The target is FlgB, a flagellar basal body rod protein from Deltaproteobacteria; the chain modelled here may be only one domain of it. FlgB forms part of the rod at the base of the bacterial flagellum.

Target sequence: MKTDFTVSVLAKAMNLRLQKHSAIASNLANADTPGFRPRSVSFEESLQQAVERRDTRQLGGLQARIEITDDGVPRLDGNSVSVDKQMAEMTENSTVYSATAEFLRRKLGMIKRVIE

The starting binder is a nanobody of 125 residues, numbered sequentially along the chain shown rather than by an antibody scheme.

Starting binder sequence: QVQLVESGGGSVQAGGSLRLSCAASGTTFLIYRFGWFRQAPGKEREGVAALLRYTRNTYYADSVKGRFTVSLDNAKNTVYLQMNSLKPEDTALYYCAAGLSFSYNWLSQEDYKYWGQGTQVTVSA

Here is the predicted structure of the unmutated complex.
Amino acid sequence: MKTDFTVSVLAKAMNLRLQKHSAIASNLANADTPGFRPRSVSFEESLQQAVERRDTRQLGGLQARIEITDDGVPRLDGNSVSVDKQMAEMTENSTVYSATAEFLRRKLGMIKRVIE
Amino acid sequence: QVQLVESGGGSVQAGGSLRLSCAASGTTFLIYRFGWFRQAPGKEREGVAALLRYTRNTYYADSVKGRFTVSLDNAKNTVYLQMNSLKPEDTALYYCAAGLSFSYNWLSQEDYKYWGQGTQVTVSA
């Protein structure tokens, strides 16, 4: 059975959002770890590009980019995690994940009814 | 393949109000952030307001806090900027912008991928 392109996009987006959530959680767990620098997970530009091109191969092979990115000026212990920034990103990422999951559920329900 | 079209600009006297609209079309379901920017003649483009699509959190430049309100109508894919108590300093070309990701620095123009052509707002003393 061919997988619907929109379903594939939504499923990939959810997977990437889980990876981002894990990175944010790790940054928060290390907010007091001397010398720790936060990791950022980026994928949104590449995902949009694959969607605009309707490129199933680019979508299937898409990987998040993980980079060390300071949240601001490091503290005296060298830690550059901003709890406020990481919490804001966690809230945004979780909200988008939930909205994406709801859209996917509705899309799958539509496909099931057509097939039946 | 997102297109943004602004409207609602015009001339008004100081103390007046205008409501700008920004209609988004195309592949919009991956748009996560909308922003309003403005550029007065001879000046750098600056951030005015931003709205996170899913959380509905809003952000404003200090110069417009309490006077401007950004909102979103998902059914129409339209972002609004309600501008009250307008001042001559608000005279500028106003741009709508859309971004694909959260950015803690909502003023960062580099994080907005799609831009409209702008609508002129002129406020007379």

The site lies mostly on target helices. It has an oily component, with Val9, Leu10, Leu47, Val51, Ala88, Val96, Ala99 and Phe103, and a strongly acidic one, with Glu44, Glu45, Glu52, Glu89 and Glu92. Arg17, Arg65 and Lys85 add some positive charge. All three of the binder's CDR loops reach this surface. The structures are modelled, and every effect on binding is read from a structure predictor's assessment of the interface, not from an experiment. Whether any of these designs really binds is unknown.

## Variant 1: Tyr104Glu + Tyr114Leu

This pair of CDR3 substitutions is predicted to be severely damaging, and the starting binder remains the working design. In that design, Tyr104 lies against target Lys85 and Ala88, while Tyr114 hydrogen-bonds to target Gln48 and Glu52. With Glu104 and Leu114 the model finds no arrangement it trusts, so no replacement contacts can be read. Leucine cannot hydrogen-bond through its side chain, and glutamate lacks an aromatic ring; either loss may contribute, but the pair does not separate them.

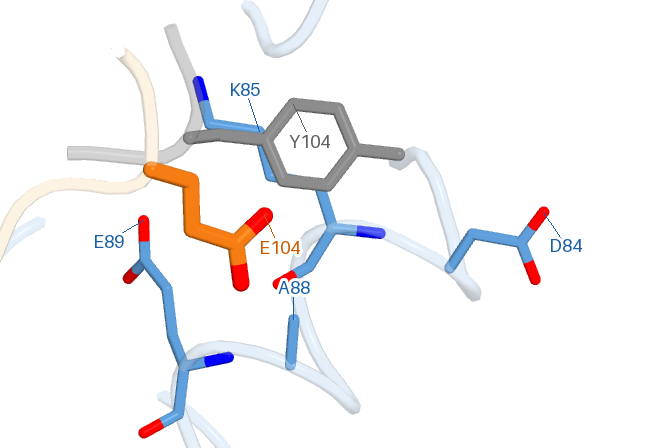
Tyr104Glu laid onto the earlier design's pose, with the old side chain gray, the new one orange, and target residues Asp84, Lys85, Ala88 and Glu89 blue. Here and below, any dashes link polar atoms that lie close in one sampled model; the text follows the consensus of the predictions, so the two can differ.

## Variant 2: Tyr54Ser + Phe102Arg

Together, these substitutions in CDR2 and CDR3 are predicted to be severely damaging; the working design is unchanged. Tyr54 covers target Val96 and Ala99, and Phe102 sits against Ala88, Glu89 and Glu92. The variant gives no dependable pose. Arg102 might have been expected to suit the acidic residues, but any such benefit does not rescue the pair. Losing two aromatic side chains from a partly oily surface is a plausible reason, with the share of each unknown.

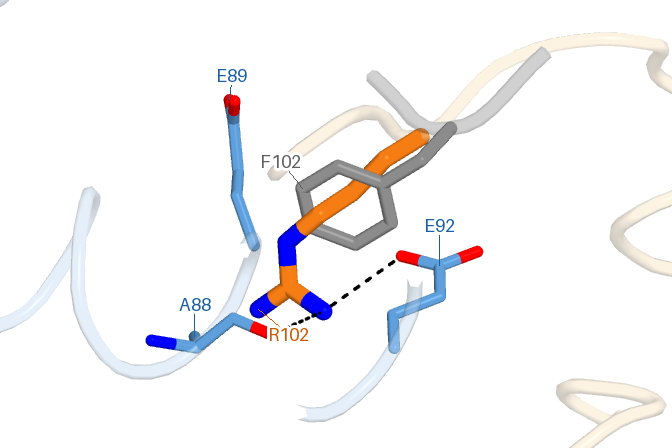
Phe102Arg beside target residues Ala88, Glu89 and Glu92.

## Variant 3: Tyr32Gly + Tyr114Ile

The combination is predicted to be damaging, so neither substitution is carried forward. In the working design, Tyr32 in CDR1 rests on target Val96, and Tyr114 in CDR3 hydrogen-bonds to Gln48 and Glu52. The model offers no reliable placement for Gly32 or Ile114. Glycine has no side chain with which to cover Val96, and isoleucine cannot replace the tyrosine's hydrogen bonds, so both changes probably remove something useful.

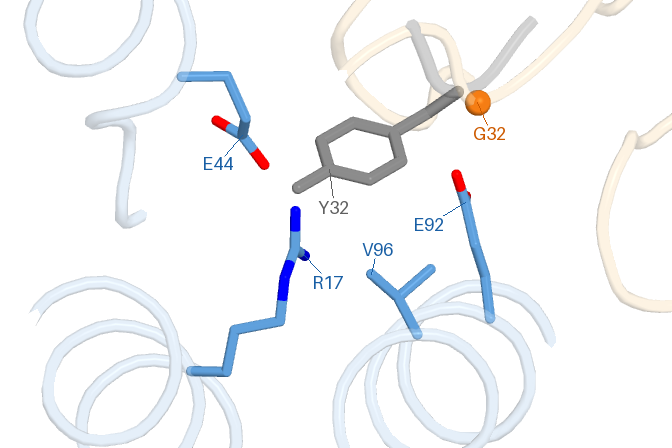
Tyr32Gly beside target residues Arg17, Glu44, Glu92 and Val96.

## Variant 4: Tyr32Leu + Phe102Tyr

Here too the prediction is damaging, and the working design stands. Tyr32 starts on target Val96, and Phe102 on Ala88, Glu89 and Glu92. Neither new side chain is placed with confidence. Leu32 remains oily and Tyr102 remains aromatic, so broad chemical similarity is evidently not enough for this pair. The contacts do not show which substitution is responsible.

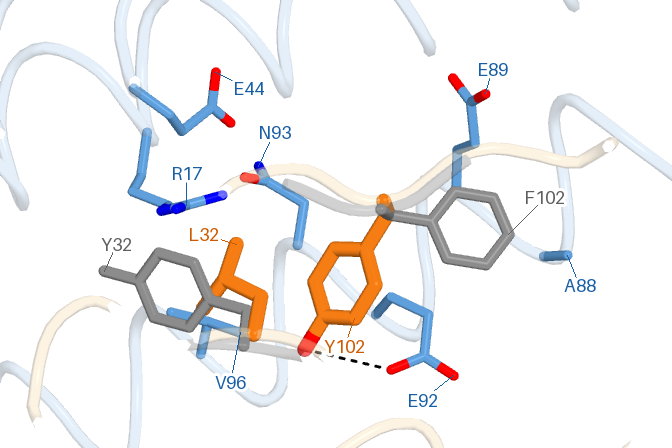
Tyr32Leu and Phe102Tyr beside target residues Arg17, Glu44, Ala88, Glu89, Glu92, Asn93 and Val96.

## Variant 5: Tyr104Gly

This single substitution in CDR3 is predicted to be severely damaging, and Tyr104 is kept. The tyrosine lies against target Lys85 and Ala88; with glycine, the predicted pose is no longer trustworthy. Because nothing else changes, the harm can be assigned to this position. The likely reason is the loss of the whole side chain, leaving nothing to cover Lys85 and Ala88.

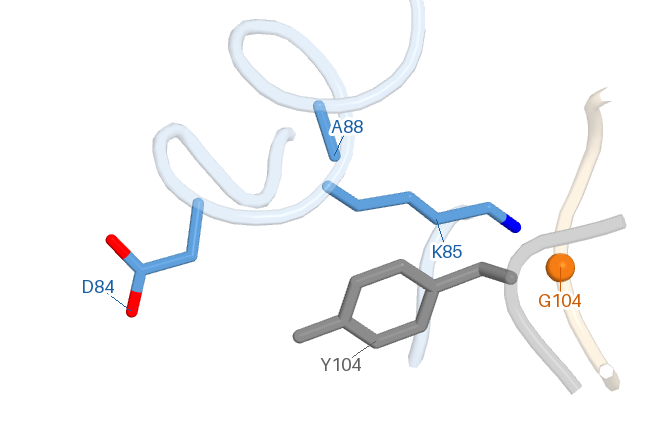
Tyr104Gly laid onto the earlier design's pose, beside target residues Asp84, Lys85 and Ala88.

## Variant 6: Leu100Ile

Swapping one oily CDR3 residue for another of the same size is predicted to be damaging; Leu100 stays. It sits against target Glu44, Glu45 and Gln48, presumably touching the carbon-rich parts of these polar side chains. Ile100 has no confidently predicted contacts. Since size and polarity hardly change, side-chain shape may matter here, though the contacts cannot confirm it.

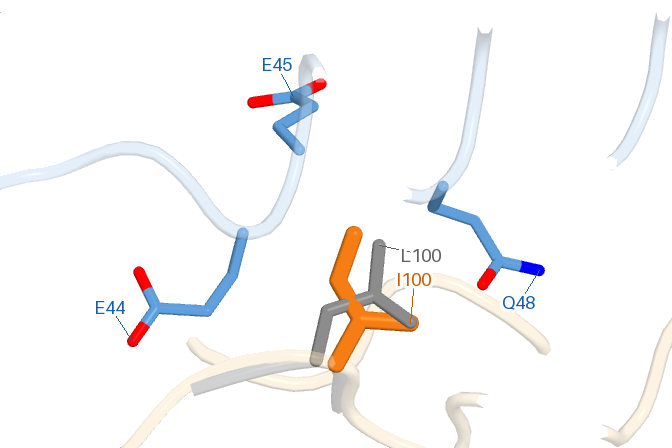
Leu100Ile beside target residues Glu44, Glu45 and Gln48.

## Variant 7: Leu52Ser + Ser103Asn

This pair is predicted to be advantageous, and both substitutions enter the working design. Leu52 in CDR2 had rested on target Glu92; Ser52 hydrogen-bonds to it instead. Ser103 in CDR3 had no steady target contact, and Asn103 makes only a marginal one with Glu89. Nearby, Phe102 gains Arg17 but loses Glu89, Trp106 gains Glu92, and Ser101 and Lys113 lose Glu44 and Glu45 respectively. A small polar residue plausibly suits charged Glu92 better than leucine does, but the two substitutions are not tested apart.

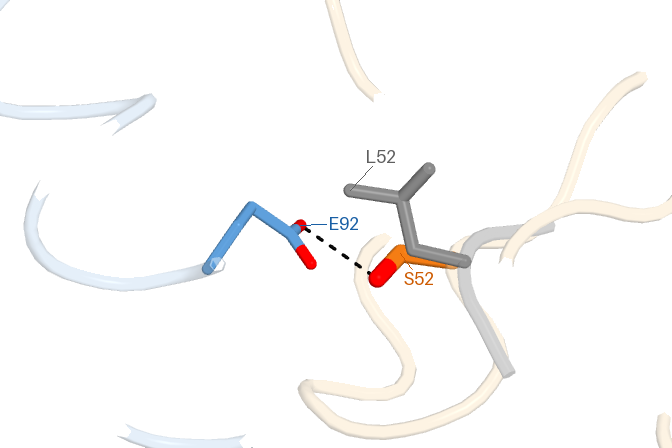
Leu52Ser beside target residue Glu92.

## Variant 8: Tyr32Ile

Against the updated working design, this CDR1 substitution is predicted to be strongly advantageous, and Ile32 is carried forward. Tyr32 had been touching target Arg17 and Val96, with a hydrogen bond to Arg17. Ile32 gives up Arg17 and keeps Val96, an oily partner for an oily side chain. Elsewhere, Phe102 leaves Arg17 and settles on Ala88 and Glu89, while Ser101 regains Glu44. The gain may therefore come partly from this wider rearrangement of CDR3, despite the lost hydrogen bond.

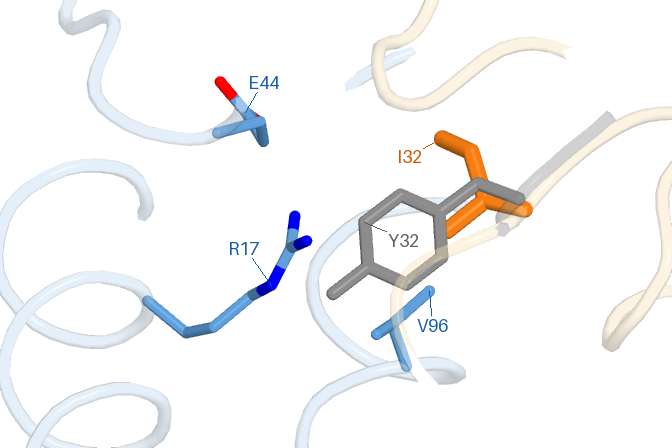
Tyr32Ile beside target residues Arg17, Glu44 and Val96.

## Variant 9: Ser101Gly

Removing this small CDR3 side chain is predicted to be damaging, so Ser101 remains. The serine lies against target Glu44, whereas Gly101 has only a marginal contact there. Lys113 gains a salt bridge with target Glu45, yet this does not compensate. The simplest inference is that position 101 needs a side chain to engage Glu44.

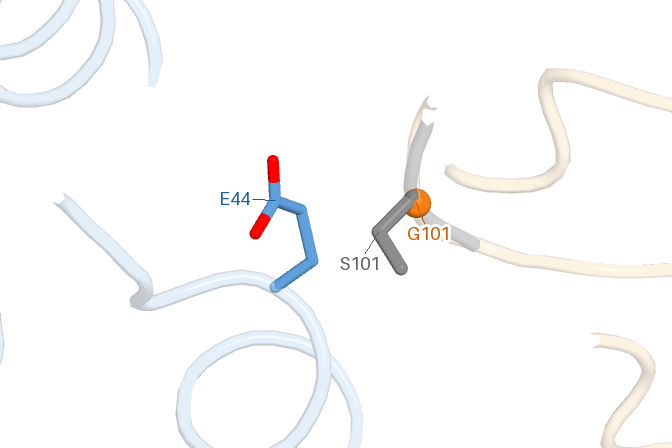
Ser101Gly beside target residue Glu44.

## Variant 10: Lys113Tyr

The prediction for this CDR3 substitution is severely damaging, and Lys113 is retained. In the working design the lysine makes only slight contact with target Glu45. Tyr113 instead lies against target Phe103, in a binding pose that differs from the earlier one. Losing a positive charge near an acidic patch may contribute, but so marginal a starting contact does not explain so large a drop; the shifted pose is the more telling sign.

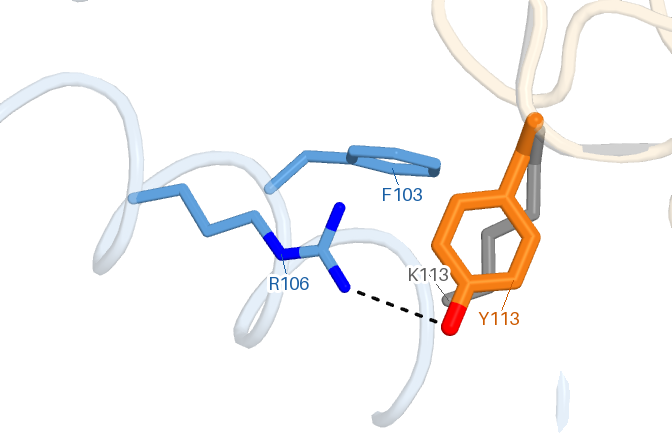
Lys113Tyr, with the old binder laid onto the new pose, beside target residues Phe103 and Arg106.

## Variant 11: Ser101Arg

At the position where glycine was tried, arginine is predicted to be advantageous, and Arg101 joins the working design. Ser101 had touched target Glu44 alone. Arg101 lies against both Glu44 and Glu45 and forms a salt bridge with Glu44. Its positive charge also comes near target Arg65, an unfavorable pairing that the acidic contacts appear to outweigh. A long, positive side chain suits this acidic corner.

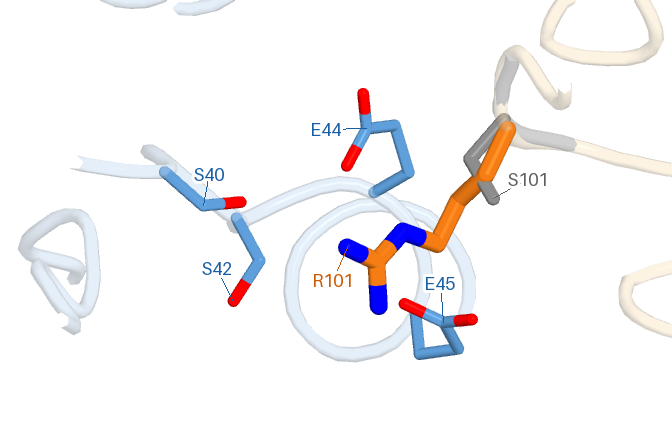
Ser101Arg beside target residues Ser40, Ser42, Glu44 and Glu45.

## Variant 12: Thr55Asp + Phe102Glu

Two new acidic residues, one in CDR2 and one in CDR3, are predicted to be severely damaging together; the working design does not change. Thr55 hydrogen-bonds to target Glu92 and also touches Thr95, while Phe102 covers Ala88, Glu89 and Glu92. The variant yields no pose worth trusting. Adding negative charge beside Glu89 and Glu92 probably creates repulsion, and Phe102 also loses its ring, but the two effects cannot be divided.

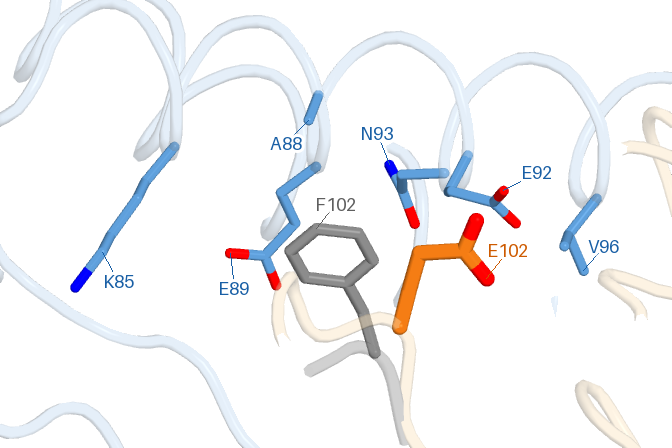
Phe102Glu laid onto the earlier design's pose, beside target residues Lys85, Ala88, Glu89, Glu92, Asn93 and Val96.

## Variant 13: Thr27Asp

This CDR1 substitution is predicted to be tolerated, with no clear gain or loss, so Thr27 is kept. The backbone at position 27 hydrogen-bonds to target Gln48 in both versions, and both side chains lie against Val51 and Glu52. Asp27 adds a salt bridge with target Arg54 but also puts like charge near Glu52. These opposing effects may roughly cancel.

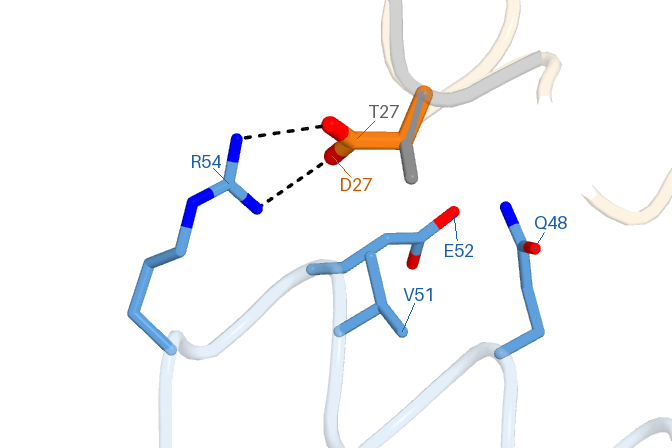
Thr27Asp beside target residues Gln48, Val51, Glu52 and Arg54.

## Variant 14: Leu100Asn + Phe102Tyr

As a pair, these CDR3 substitutions are predicted to be damaging, and neither is adopted. Leu100 touches target Glu44, Glu45 and Gln48; Asn100 keeps only Glu44, adding a side-chain hydrogen bond to that residue's backbone. Tyr102 retains Glu89 and Glu92 but loses Ala88. Leu30 gains Val51 and Tyr114 gains a hydrogen bond to Gln48, while Thr27 loses Glu52. The new polar contacts apparently do not repay the lost coverage, though the fault cannot be assigned to one position.

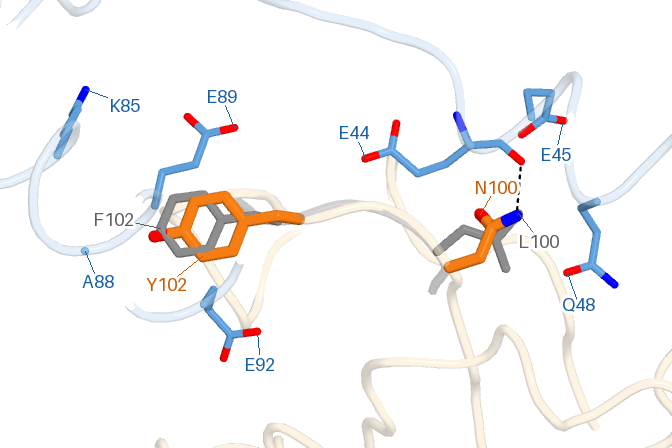
Leu100Asn and Phe102Tyr beside target residues Glu44, Glu45, Gln48, Lys85, Ala88, Glu89 and Glu92.

## Variant 15: Ile32Met + Arg101Gln

The pair is predicted to be severely damaging, leaving the working design as it was. Met32 still lies against target Val96, as Ile32 does. Gln101 keeps contact with Glu44 but loses Glu45 and the salt bridge. Gln101 is neutral, so weaker attraction to the acidic patch is a reasonable inference; how much Met32 adds cannot be told from this pair.

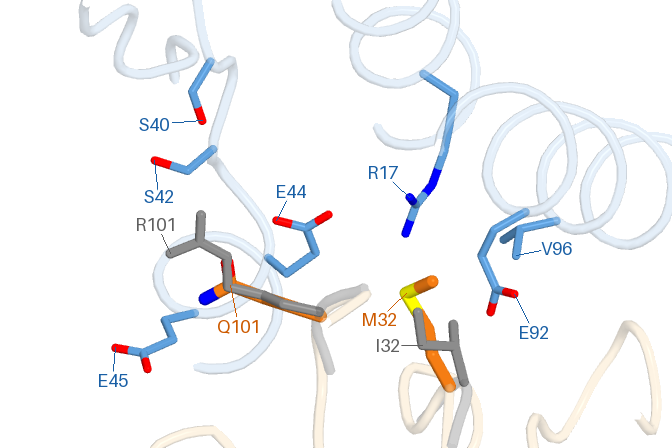
Ile32Met and Arg101Gln beside target residues Arg17, Ser40, Ser42, Glu44, Glu45, Glu92 and Val96.

## Variant 16: Tyr104Phe

Removing only the hydroxyl group from this CDR3 side chain is predicted to be tolerated, about level with the working design, which keeps Tyr104. Tyrosine and phenylalanine both lie against target Asp84, Lys85 and Ala88. The hydroxyl therefore seems dispensable, while the shared aromatic ring is the likely source of the useful contact.

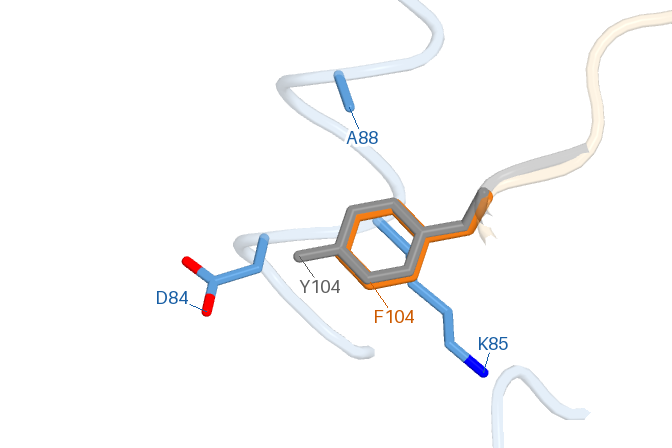
Tyr104Phe beside target residues Asp84, Lys85 and Ala88.

## Variant 17: Ile32Met

Tested alone, this CDR1 substitution is predicted to be severely damaging, and Ile32 stays. Met32 keeps target Val96 and even gains Arg17, so the listed contacts do not explain the drop. Both side chains are oily, which suggests that something finer than polarity matters, perhaps shape. The result also shows that Met32 is harmful without any change at position 101.

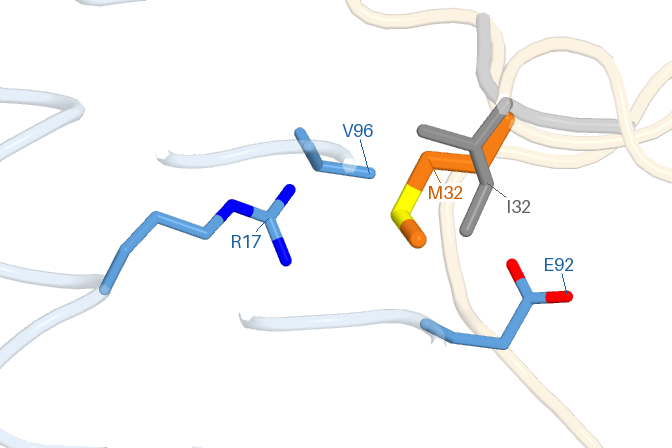
Ile32Met beside target residues Arg17, Glu92 and Val96.

## The best design and what the target wants

The best design carries Tyr32Ile, Leu52Ser, Ser101Arg and Ser103Asn. It is predicted to be far better than the starting binder, with a confidently modelled interface.

Final binder sequence: QVQLVESGGGSVQAGGSLRLSCAASGTTFLIIRFGWFRQAPGKEREGVAALSRYTRNTYYADSVKGRFTVSLDNAKNTVYLQMNSLKPEDTALYYCAAGLRFNYNWLSQEDYKYWGQGTQVTVSA

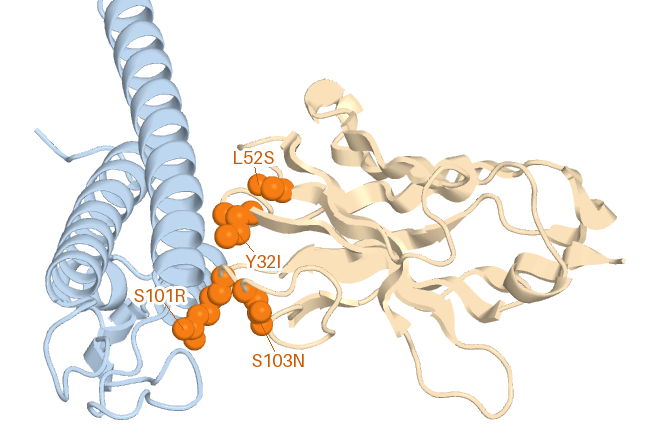
The whole final complex, with the target pale blue, the binder pale orange, and the side chains that differ from the start shown as orange spheres.

The predictions favor a binder that matches oily patches with oily or aromatic side chains and meets the acidic patches with positive charge or small polar groups.

Position 104 has the clearest requirement: an aromatic ring over target Lys85 and Ala88. Tyrosine and phenylalanine perform alike, while glycine fails badly. At position 32, facing Val96, isoleucine is strongly favored over tyrosine, and methionine is strongly disfavored in its place. Leucine and glycine also fared poorly, but only alongside other substitutions.

Position 101 favors arginine, which reaches Glu44 and Glu45; serine is weaker, and glycine weaker still. Leucine is preferred to isoleucine at position 100. Lys113 is best left alone, although its contacts do not say why. Position 27 is permissive, perhaps because its backbone supplies a hydrogen bond to Gln48 with either side chain.

Other lessons are less certain. Ser52 offers a fitting hydrogen bond to Glu92, but it arrived with Asn103. Phe102 looks worth keeping, since every variant that replaced it did worse, though always with a second substitution. The same caution applies to the hydrogen-bonding Tyr114, and to Tyr54, which covers Val96, Ala99 and Phe103 in the final model.

What to avoid is added negative charge near Glu89 and Glu92, loss of the ring at position 104, and the assumption that similar oily side chains are interchangeable.